# Side-chain swaps in a minibinder against a Bacteroidales ASCH domain

The chemical problem at this site is that much of it is loop, with aromatic rings, charged side chains and exposed backbone close together. A helical binder has to cover the greasy parts without leaving polar groups stranded. The target is an ASCH domain-containing protein from Bacteroidales, and the binder is a 65-residue minibinder. All structures and binding outcomes here come from computation, and none has been measured.

Target sequence: MKTYVITLSQFFPVGHSQSGNETNFKYEFLLGQRCPDCEVEQDLSGEEISRCNSCIRACLRPKLYTIRANYPMWEKRIKEVQAGLAVLSVRQWTGKPYRSPQIEVARLKSENGIGIQKLAFCGALSRFKIEKGINPLTEELANNDGLSPENWIEWFNGYDLNQPMAIIHFTKFRY

Starting binder: QDYSAYFFSELEKDEEPEVRAFGREMKSLLQQMKELAAQGNTAEAEKVEKEFDRVYNEQQRRYEQ

The two are predicted to dock like this:
Amino acid sequence: MKTYVITLSQFFPVGHSQSGNETNFKYEFLLGQRCPDCEVEQDLSGEEISRCNSCIRACLRPKLYTIRANYPMWEKRIKEVQAGLAVLSVRQWTGKPYRSPQIEVARLKSENGIGIQKLAFCGALSRFKIEKGINPLTEELANNDGLSPENWIEWFNGYDLNQPMAIIHFTKFRY
Amino acid sequence: QDYSAYFFSELEKDEEPEVRAFGREMKSLLQQMKELAAQGNTAEAEKVEKEFDRVYNEQQRRYEQ
Repeated sequence: MKTYVITLSQFFPVGHSQSGNETNFKYEFLLGQRCPDCEVEQDLSGEEISRCNSCIRACLRPKLYTIRANYPMWEKRIKEVQAGLAVLSVRQWTGKPYRSPQIEVARLKSENGIGIQKLAFCGALSRFKIEKGINPLTEELANNDGLSPENWIEWFNGYDLNQPMAIIHFTKFRY
Repeated sequence: QDYSAYFFSELEKDEEPEVRAFGREMKSLLQQMKELAAQGNTAEAEKVEKEFDRVYNEQQRRYEQ
């Protein structure tokens, strides 16, 4: 069985206004799977998620997906995961990238509801279309990616918007 | 441990030519860093390490979240 790796960034990248600050992507990812503080499995049906007082007080939102460049490559990989031919390993580096071990945060399979949606742009990050989905407001798209709208826009500012990107769903949630 | 050699070997096997090129560049920079350090040339090794970090940061900014 094949394993495909998704490494979640621990820190905002060099060149971002938040550079050097933690993204909290691991915690937000786990919040979308099972709240790490109360260990309650989240309802991922697409309805509003009830959270424990710890989650509410922190004002954190679950990271329900990651957005990656190269949609054709990810489409092939995620289709294999959905078919039960591969697993998705969600990881983080323990130190410097490519110069330290990774930890495995989770292993996701078709049973977790793994999916993909195509995200295409028309000249700007705020002008997008989700293929075969209902387009959210930019705020919702960013928040479900574990980012404020401002930080989300800045994160993708260097990406080639002429190429479609992949919304790689960690859960059953869909637009 | 030499975790880097493992990861670059996997990158160089990738189906995508851009991923393979990234792996080759990172591997080359790491080898230069090791050679300079072995010569006692720590100042130049640090310059190569900064270039290694720059190449990774560019990959993160363009392809990874």

Each candidate makes one swap in the working design, meaning the best binder so far, and is compared with it.

## Q65R

Q65R in the binder is expected to leave affinity for the target about where it was. Gln65, the binder's last residue, hydrogen bonds to the target's Ser9, Lys63, Thr66, Ile67 and Asp145 and rests against Phe25 and Trp155. Arginine gives up much of that network but forms a salt bridge with Asp145 and lies against Ile67, Trp155 and Phe156. The trade appears roughly even, and Gln65 stays.

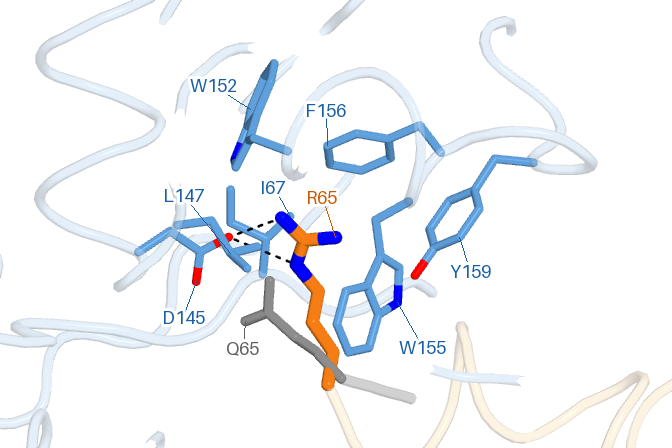
Q65R near the target's Asp145, Trp155 and Phe156, with the old side chain in gray, the new one in orange and target residues in blue. These views use one predicted model apiece and draw its polar contacts as dashes; only those that persist from model to model count as bonds in the text.

## E58R

E58R is predicted to leave the binder holding the target less tightly. Glu58, in the binder's third helix, has no lasting contact with the target, and the candidate cannot be placed reliably, so contacts offer no explanation. Reversing a charge might disturb the helix or its approach to the target's basic residues. Glu58 stays.

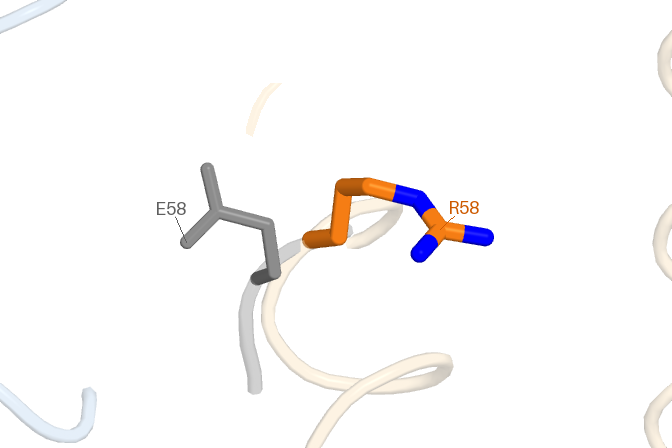
E58R, with no target residue near enough to draw.

## Y56F

Compared with the working design, the binder carrying Y56F shows a predicted loss of affinity. Tyr56, also in the third helix, lies against the target's Pro97 and Tyr98. Phenylalanine keeps the ring and drops only the hydroxyl, yet the modelled binding mode becomes uncertain. The hydroxyl may matter, though it has no evident hydrogen-bond partner on the target. Tyr56 is retained.

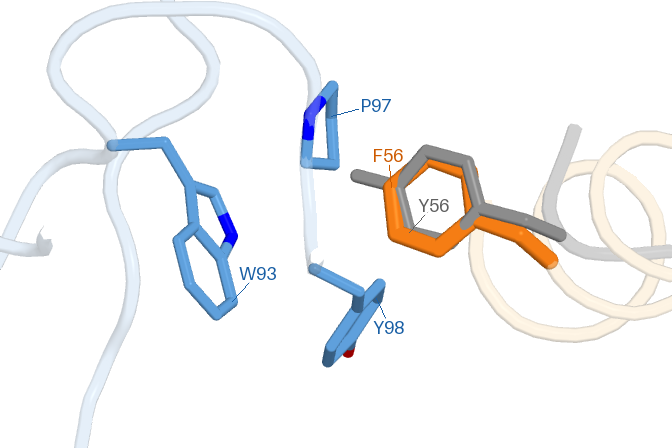
Y56F beside the target's Trp93, Pro97 and Tyr98.

## R61I

R61I is expected to lower affinity. The binder's Arg61 leans on the target's Pro13 from late in the third helix. Isoleucine might seem a natural partner for proline, but it yields no dependable complex. A short, branched side chain may lack arginine's reach and suit the helix less well, and the swap is dropped.

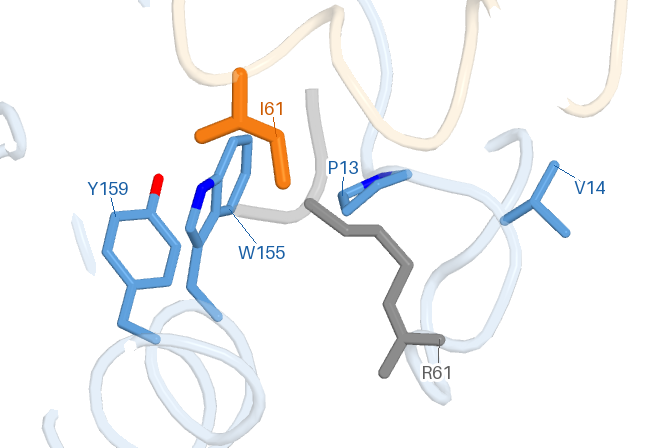
R61I, with the variant laid onto the earlier design's pose, near the target's Pro13, Val14, Trp155 and Tyr159.

## Y63N

With Y63N, the binder probably holds the target less tightly, according to the prediction. Tyr63 ends the third helix and covers the target's Ala69. The candidate's position on the target is unresolved, but a small amide would plausibly shield that methyl group less well than a broad ring. Tyr63 stays.

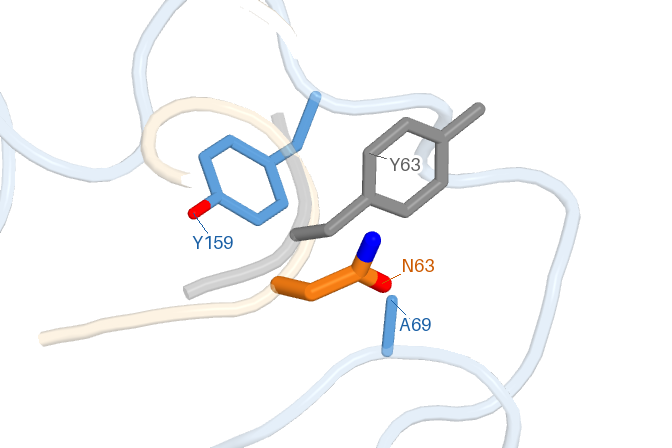
Y63N near the target's Ala69 and Tyr159.

## F22Y

Relative to the working design, F22Y brings a computed loss of affinity. Phe22, in the second helix, is part of a hydrophobic cluster with the binder's Phe7, Phe8, Leu11, Met26 and Tyr56 around the target's Tyr98. No trustworthy arrangement emerges for the candidate. An added hydroxyl may be crowded or left unpaired here, and Phe22 is kept.

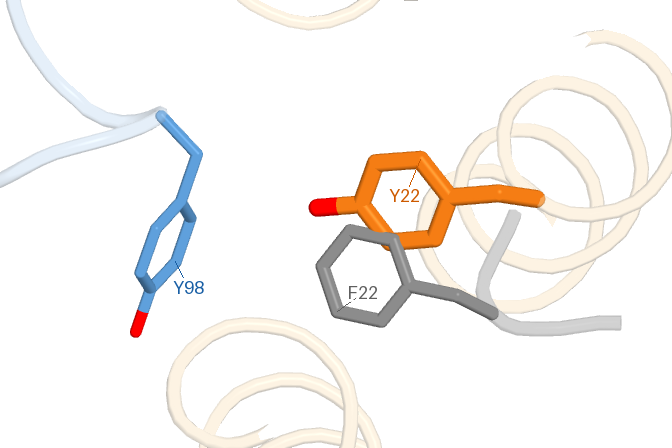
F22Y next to the target's Tyr98.

## F7Y

F7Y is expected to raise affinity. Phe7, in the binder's first helix, sits against the target's Trp93, Tyr98 and Gln102. Tyrosine preserves that packing and adds a hydrogen bond to the backbone of Gln102, while the binder's Glu15 picks up a salt bridge with the target's Lys2. The chemical change is the same as in F22Y, but this hydroxyl finds a partner, which likely explains the difference. F7Y enters the working design.

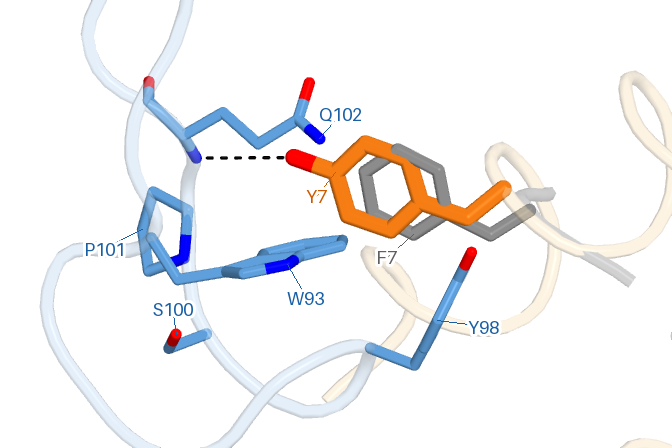
F7Y among the target's Trp93, Tyr98, Ser100, Pro101 and Gln102.

## E16D

E16D is predicted to leave the binder holding the target far less tightly. Glu16, in the loop after the first helix, rests on the target's Met73. Aspartate keeps the charge but is a methylene shorter, so it may fall short of that sulfur-containing side chain. With no reliable model of the complex, that remains a guess. Glu16 stays.

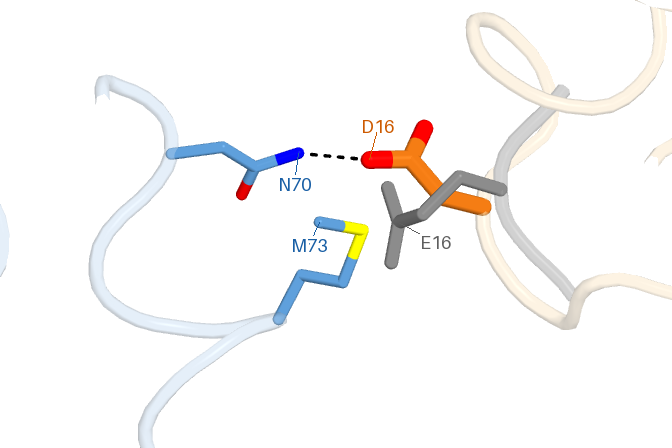
E16D near the target's Asn70 and Met73.

## Q65N

Against the working design, the binder carrying Q65N shows a large predicted gain in affinity. Like glutamine, asparagine hydrogen bonds to the target's Thr66, Asp145 and the backbone of Ile67. The residue lets go of Ser9, Lys63 and Phe25, however, and now nestles against Ile67 and Phe156 as well as Trp155, with its backbone bonding to Thr66 and Arg68.

Other contacts shift too. The backbone of the binder's Arg61 bonds to Trp155, Arg62 pairs backbone to backbone with Ala69, and Glu16 reaches Asn70, while Glu64 loses its bonds to Trp155 and Tyr159. The shorter amide seems to let the whole tail seat better. The working design is now F7Y/Q65N.

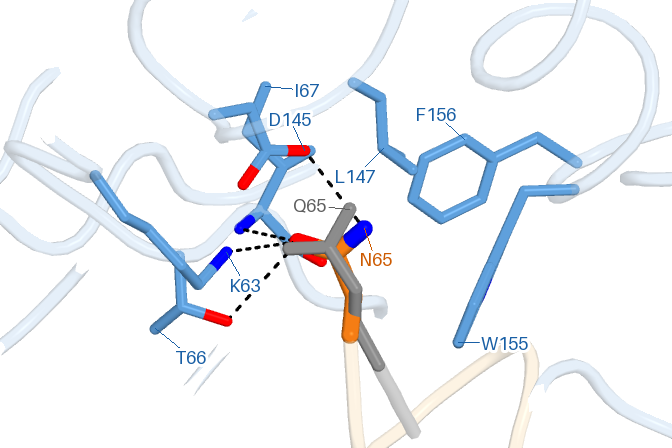
Q65N among the target's Thr66, Ile67, Asp145, Trp155 and Phe156.

## E16D on the F7Y/Q65N design

This time E16D is expected to leave affinity essentially intact. Aspartate loses the contact with the target's Met73 but keeps the hydrogen bond to Asn70, and the binder's Glu15 takes up Met73 and forms a salt bridge with Arg77. A better-seated tail may make the shorter side chain tolerable, so the cost of a swap can depend on its background. With nothing gained, Glu16 stays.

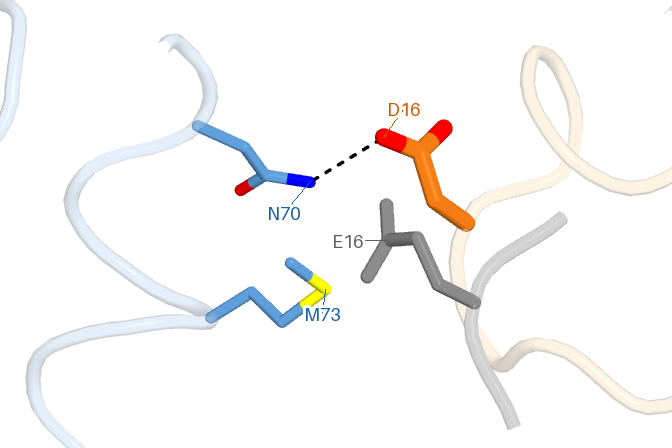
E16D in the F7Y/Q65N design, beside the target's Asn70 and Met73.

## E15D

E15D is predicted to leave the binder holding the target about as tightly. Glu15, in the same binder loop, forms salt bridges with the target's Lys2 and Lys76. Aspartate reaches only Lys2. Elsewhere, the binder's Asn57 gains a bond to the backbone of Val14, and Glu16 loses Asn70. Keeping the negative charge may be enough here, and the working design is unchanged.

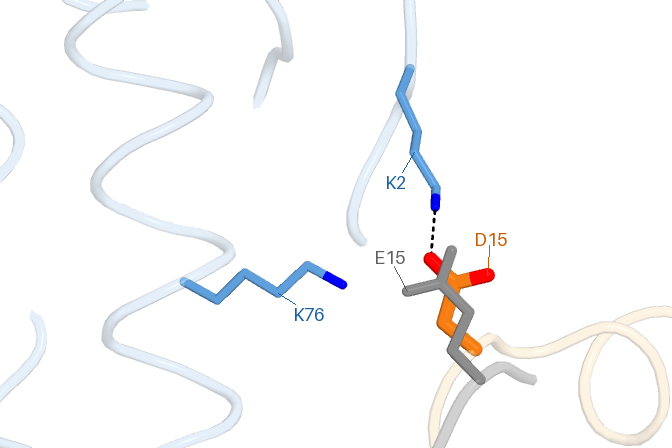
E15D with the target's Lys2 and Lys76.

## R62I

Compared with the working design, R62I gives a modelled loss of affinity. The binder's Arg62, near the end of the third helix, touches the target's Ala69 and hydrogen bonds to it through the backbone. Isoleucine keeps all this and adds contact with Tyr159, so the local contacts do not explain the loss. The cost may lie elsewhere, as Glu16 loses Asn70 and Asn65 slips off Ile67. Arg62 remains.

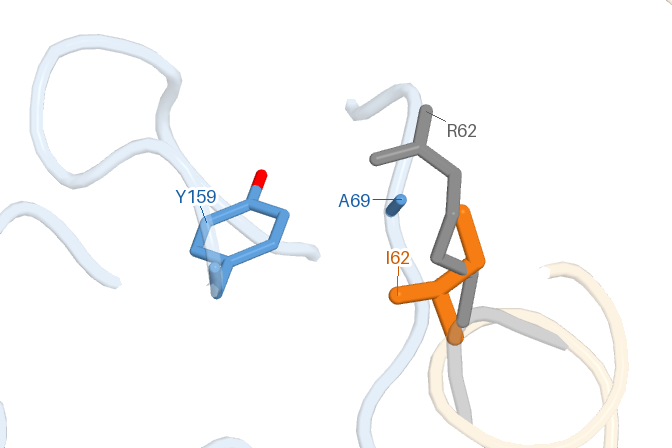
R62I beside the target's Ala69 and Tyr159.

## E15I

E15I is expected to lower affinity. Isoleucine cannot pair with the target's Lys2 or Lys76 and finds no steady contact in their place. The binder's Ser4 and Tyr7 also lose their bonds to the target backbone at Tyr98, Ser100 and Gln102, although Tyr7 now reaches the Gln102 side chain. Taken with E15D, this suggests that charge matters more than length at this position. Glu15 stays.

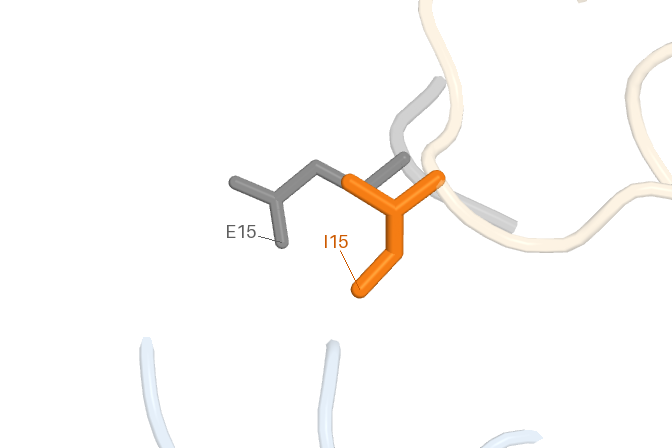
E15I, with the old binder laid onto the new pose and no target residue close enough to draw.

## N65H

N65H is predicted to leave the binder holding the target much less tightly. Histidine still hydrogen bonds to the target's Asp145, and it touches Leu147 and Trp152 along with Trp155 and Phe156. It loses asparagine's side-chain bonds to Thr66 and Ile67 and the backbone bond to Arg68, and the binder's Arg62 comes away from Ala69. The bulkier ring probably displaces the tail, so the extra hydrophobic contact does not pay. Asn65 is kept.

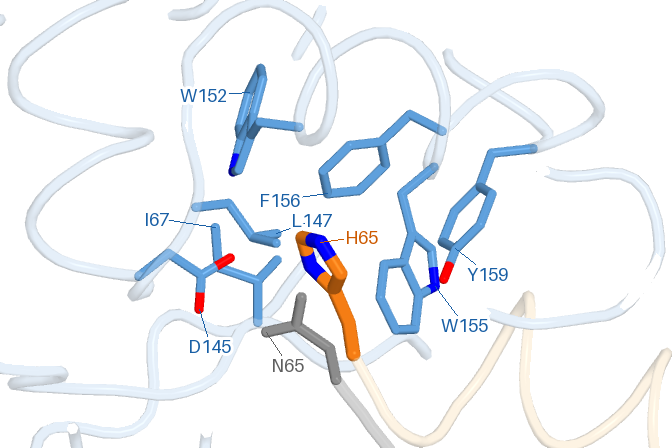
N65H among the target's Asp145, Leu147, Trp152, Trp155 and Phe156.

## N65V

Relative to the working design, the binder carrying N65V shows a predicted loss of affinity. Valine fits against the target's Trp155, Phe156 and Tyr159, and its backbone bonds to Lys63, Thr66 and Ile67. Its side chain cannot hydrogen bond, so Asp145 loses its partner. Across the variants here, the pocket seems to prefer a side chain that is both compact and polar. Asn65 stays.

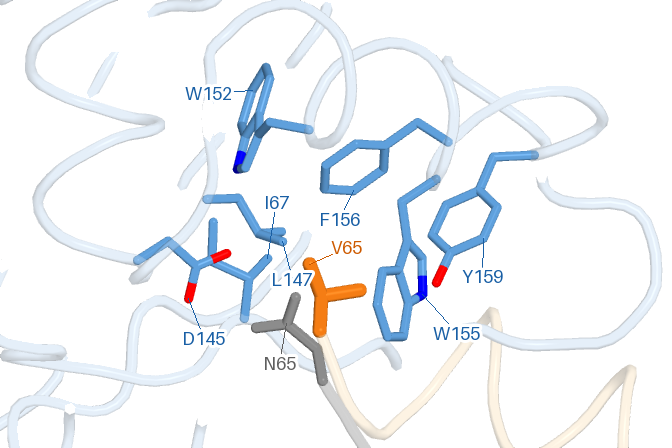
N65V near the target's Ile67, Asp145, Trp155, Phe156 and Tyr159.

## N57S

N57S is expected to raise affinity. The binder's Asn57, in the third helix, touches the target's Val14, and serine does the same, so the contacts do not account for the gain. A smaller side chain may simply sit more comfortably against that loop. N57S joins the working design.

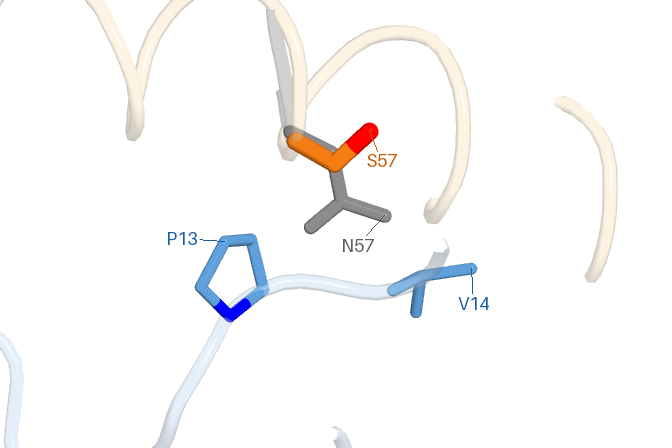
N57S beside the target's Pro13 and Val14.

## G23N

With G23N, the binder is predicted to hold the target less tightly. Neither glycine nor asparagine makes steady target contact from this spot in the second helix. However, the neighbouring Phe22 loses the target's Tyr98, and the binder's Tyr7 loses its bond to the Ser100 backbone, despite new contacts from Phe52 and Asp53. Adding a side chain may nudge the binder's helices out of alignment. Gly23 stays.

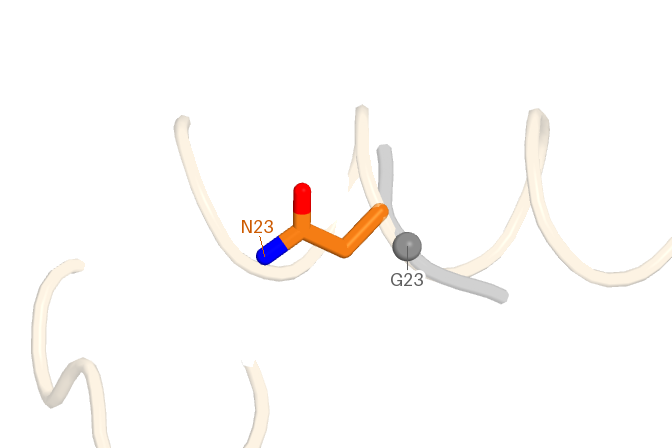
G23N, with no target residue within drawing range.

## The resulting design

The best design overall is F7Y/N57S/Q65N. It is predicted to bind far better than the starting binder, and its interface is modelled with confidence.

Final binder: QDYSAYYFSELEKDEEPEVRAFGREMKSLLQQMKELAAQGNTAEAEKVEKEFDRVYSEQQRRYEN

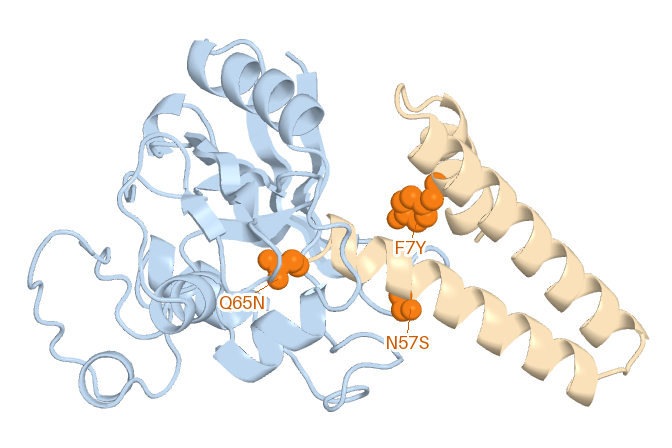
The whole final complex, with the target in pale blue, the binder in pale orange and the side chains that differ from the start as orange spheres.

## What this target wants from a binder

The predictions favor a hydrophobic cradle for the target's Tyr98, formed by binder positions 7, 8, 11, 22, 26 and 56. Tyrosine is preferred at 7, where its hydroxyl can reach target backbone, and at 56, while 22 does better as phenylalanine. Beside the cradle, the binder's Glu49 pairs with the target's Lys96 and Arg99, though no swap tests it.

At the tail, the predictions favor asparagine at 65, a short amide that bonds to the target's Thr66, Ile67 and Asp145 while lying against Trp155 and Phe156. Leading up to it, they favor a small serine at 57, arginines at 61 and 62, and tyrosine at 63. In the first loop, they favor an acidic residue at 15, with glutamate the safer choice at 16.

The swaps to avoid, by these predictions, are branched hydrophobic residues at 15, 61, 62 and 65, and histidine at 65. Gly23 and Glu58 are also best left as they are, even though neither steadily touches the target.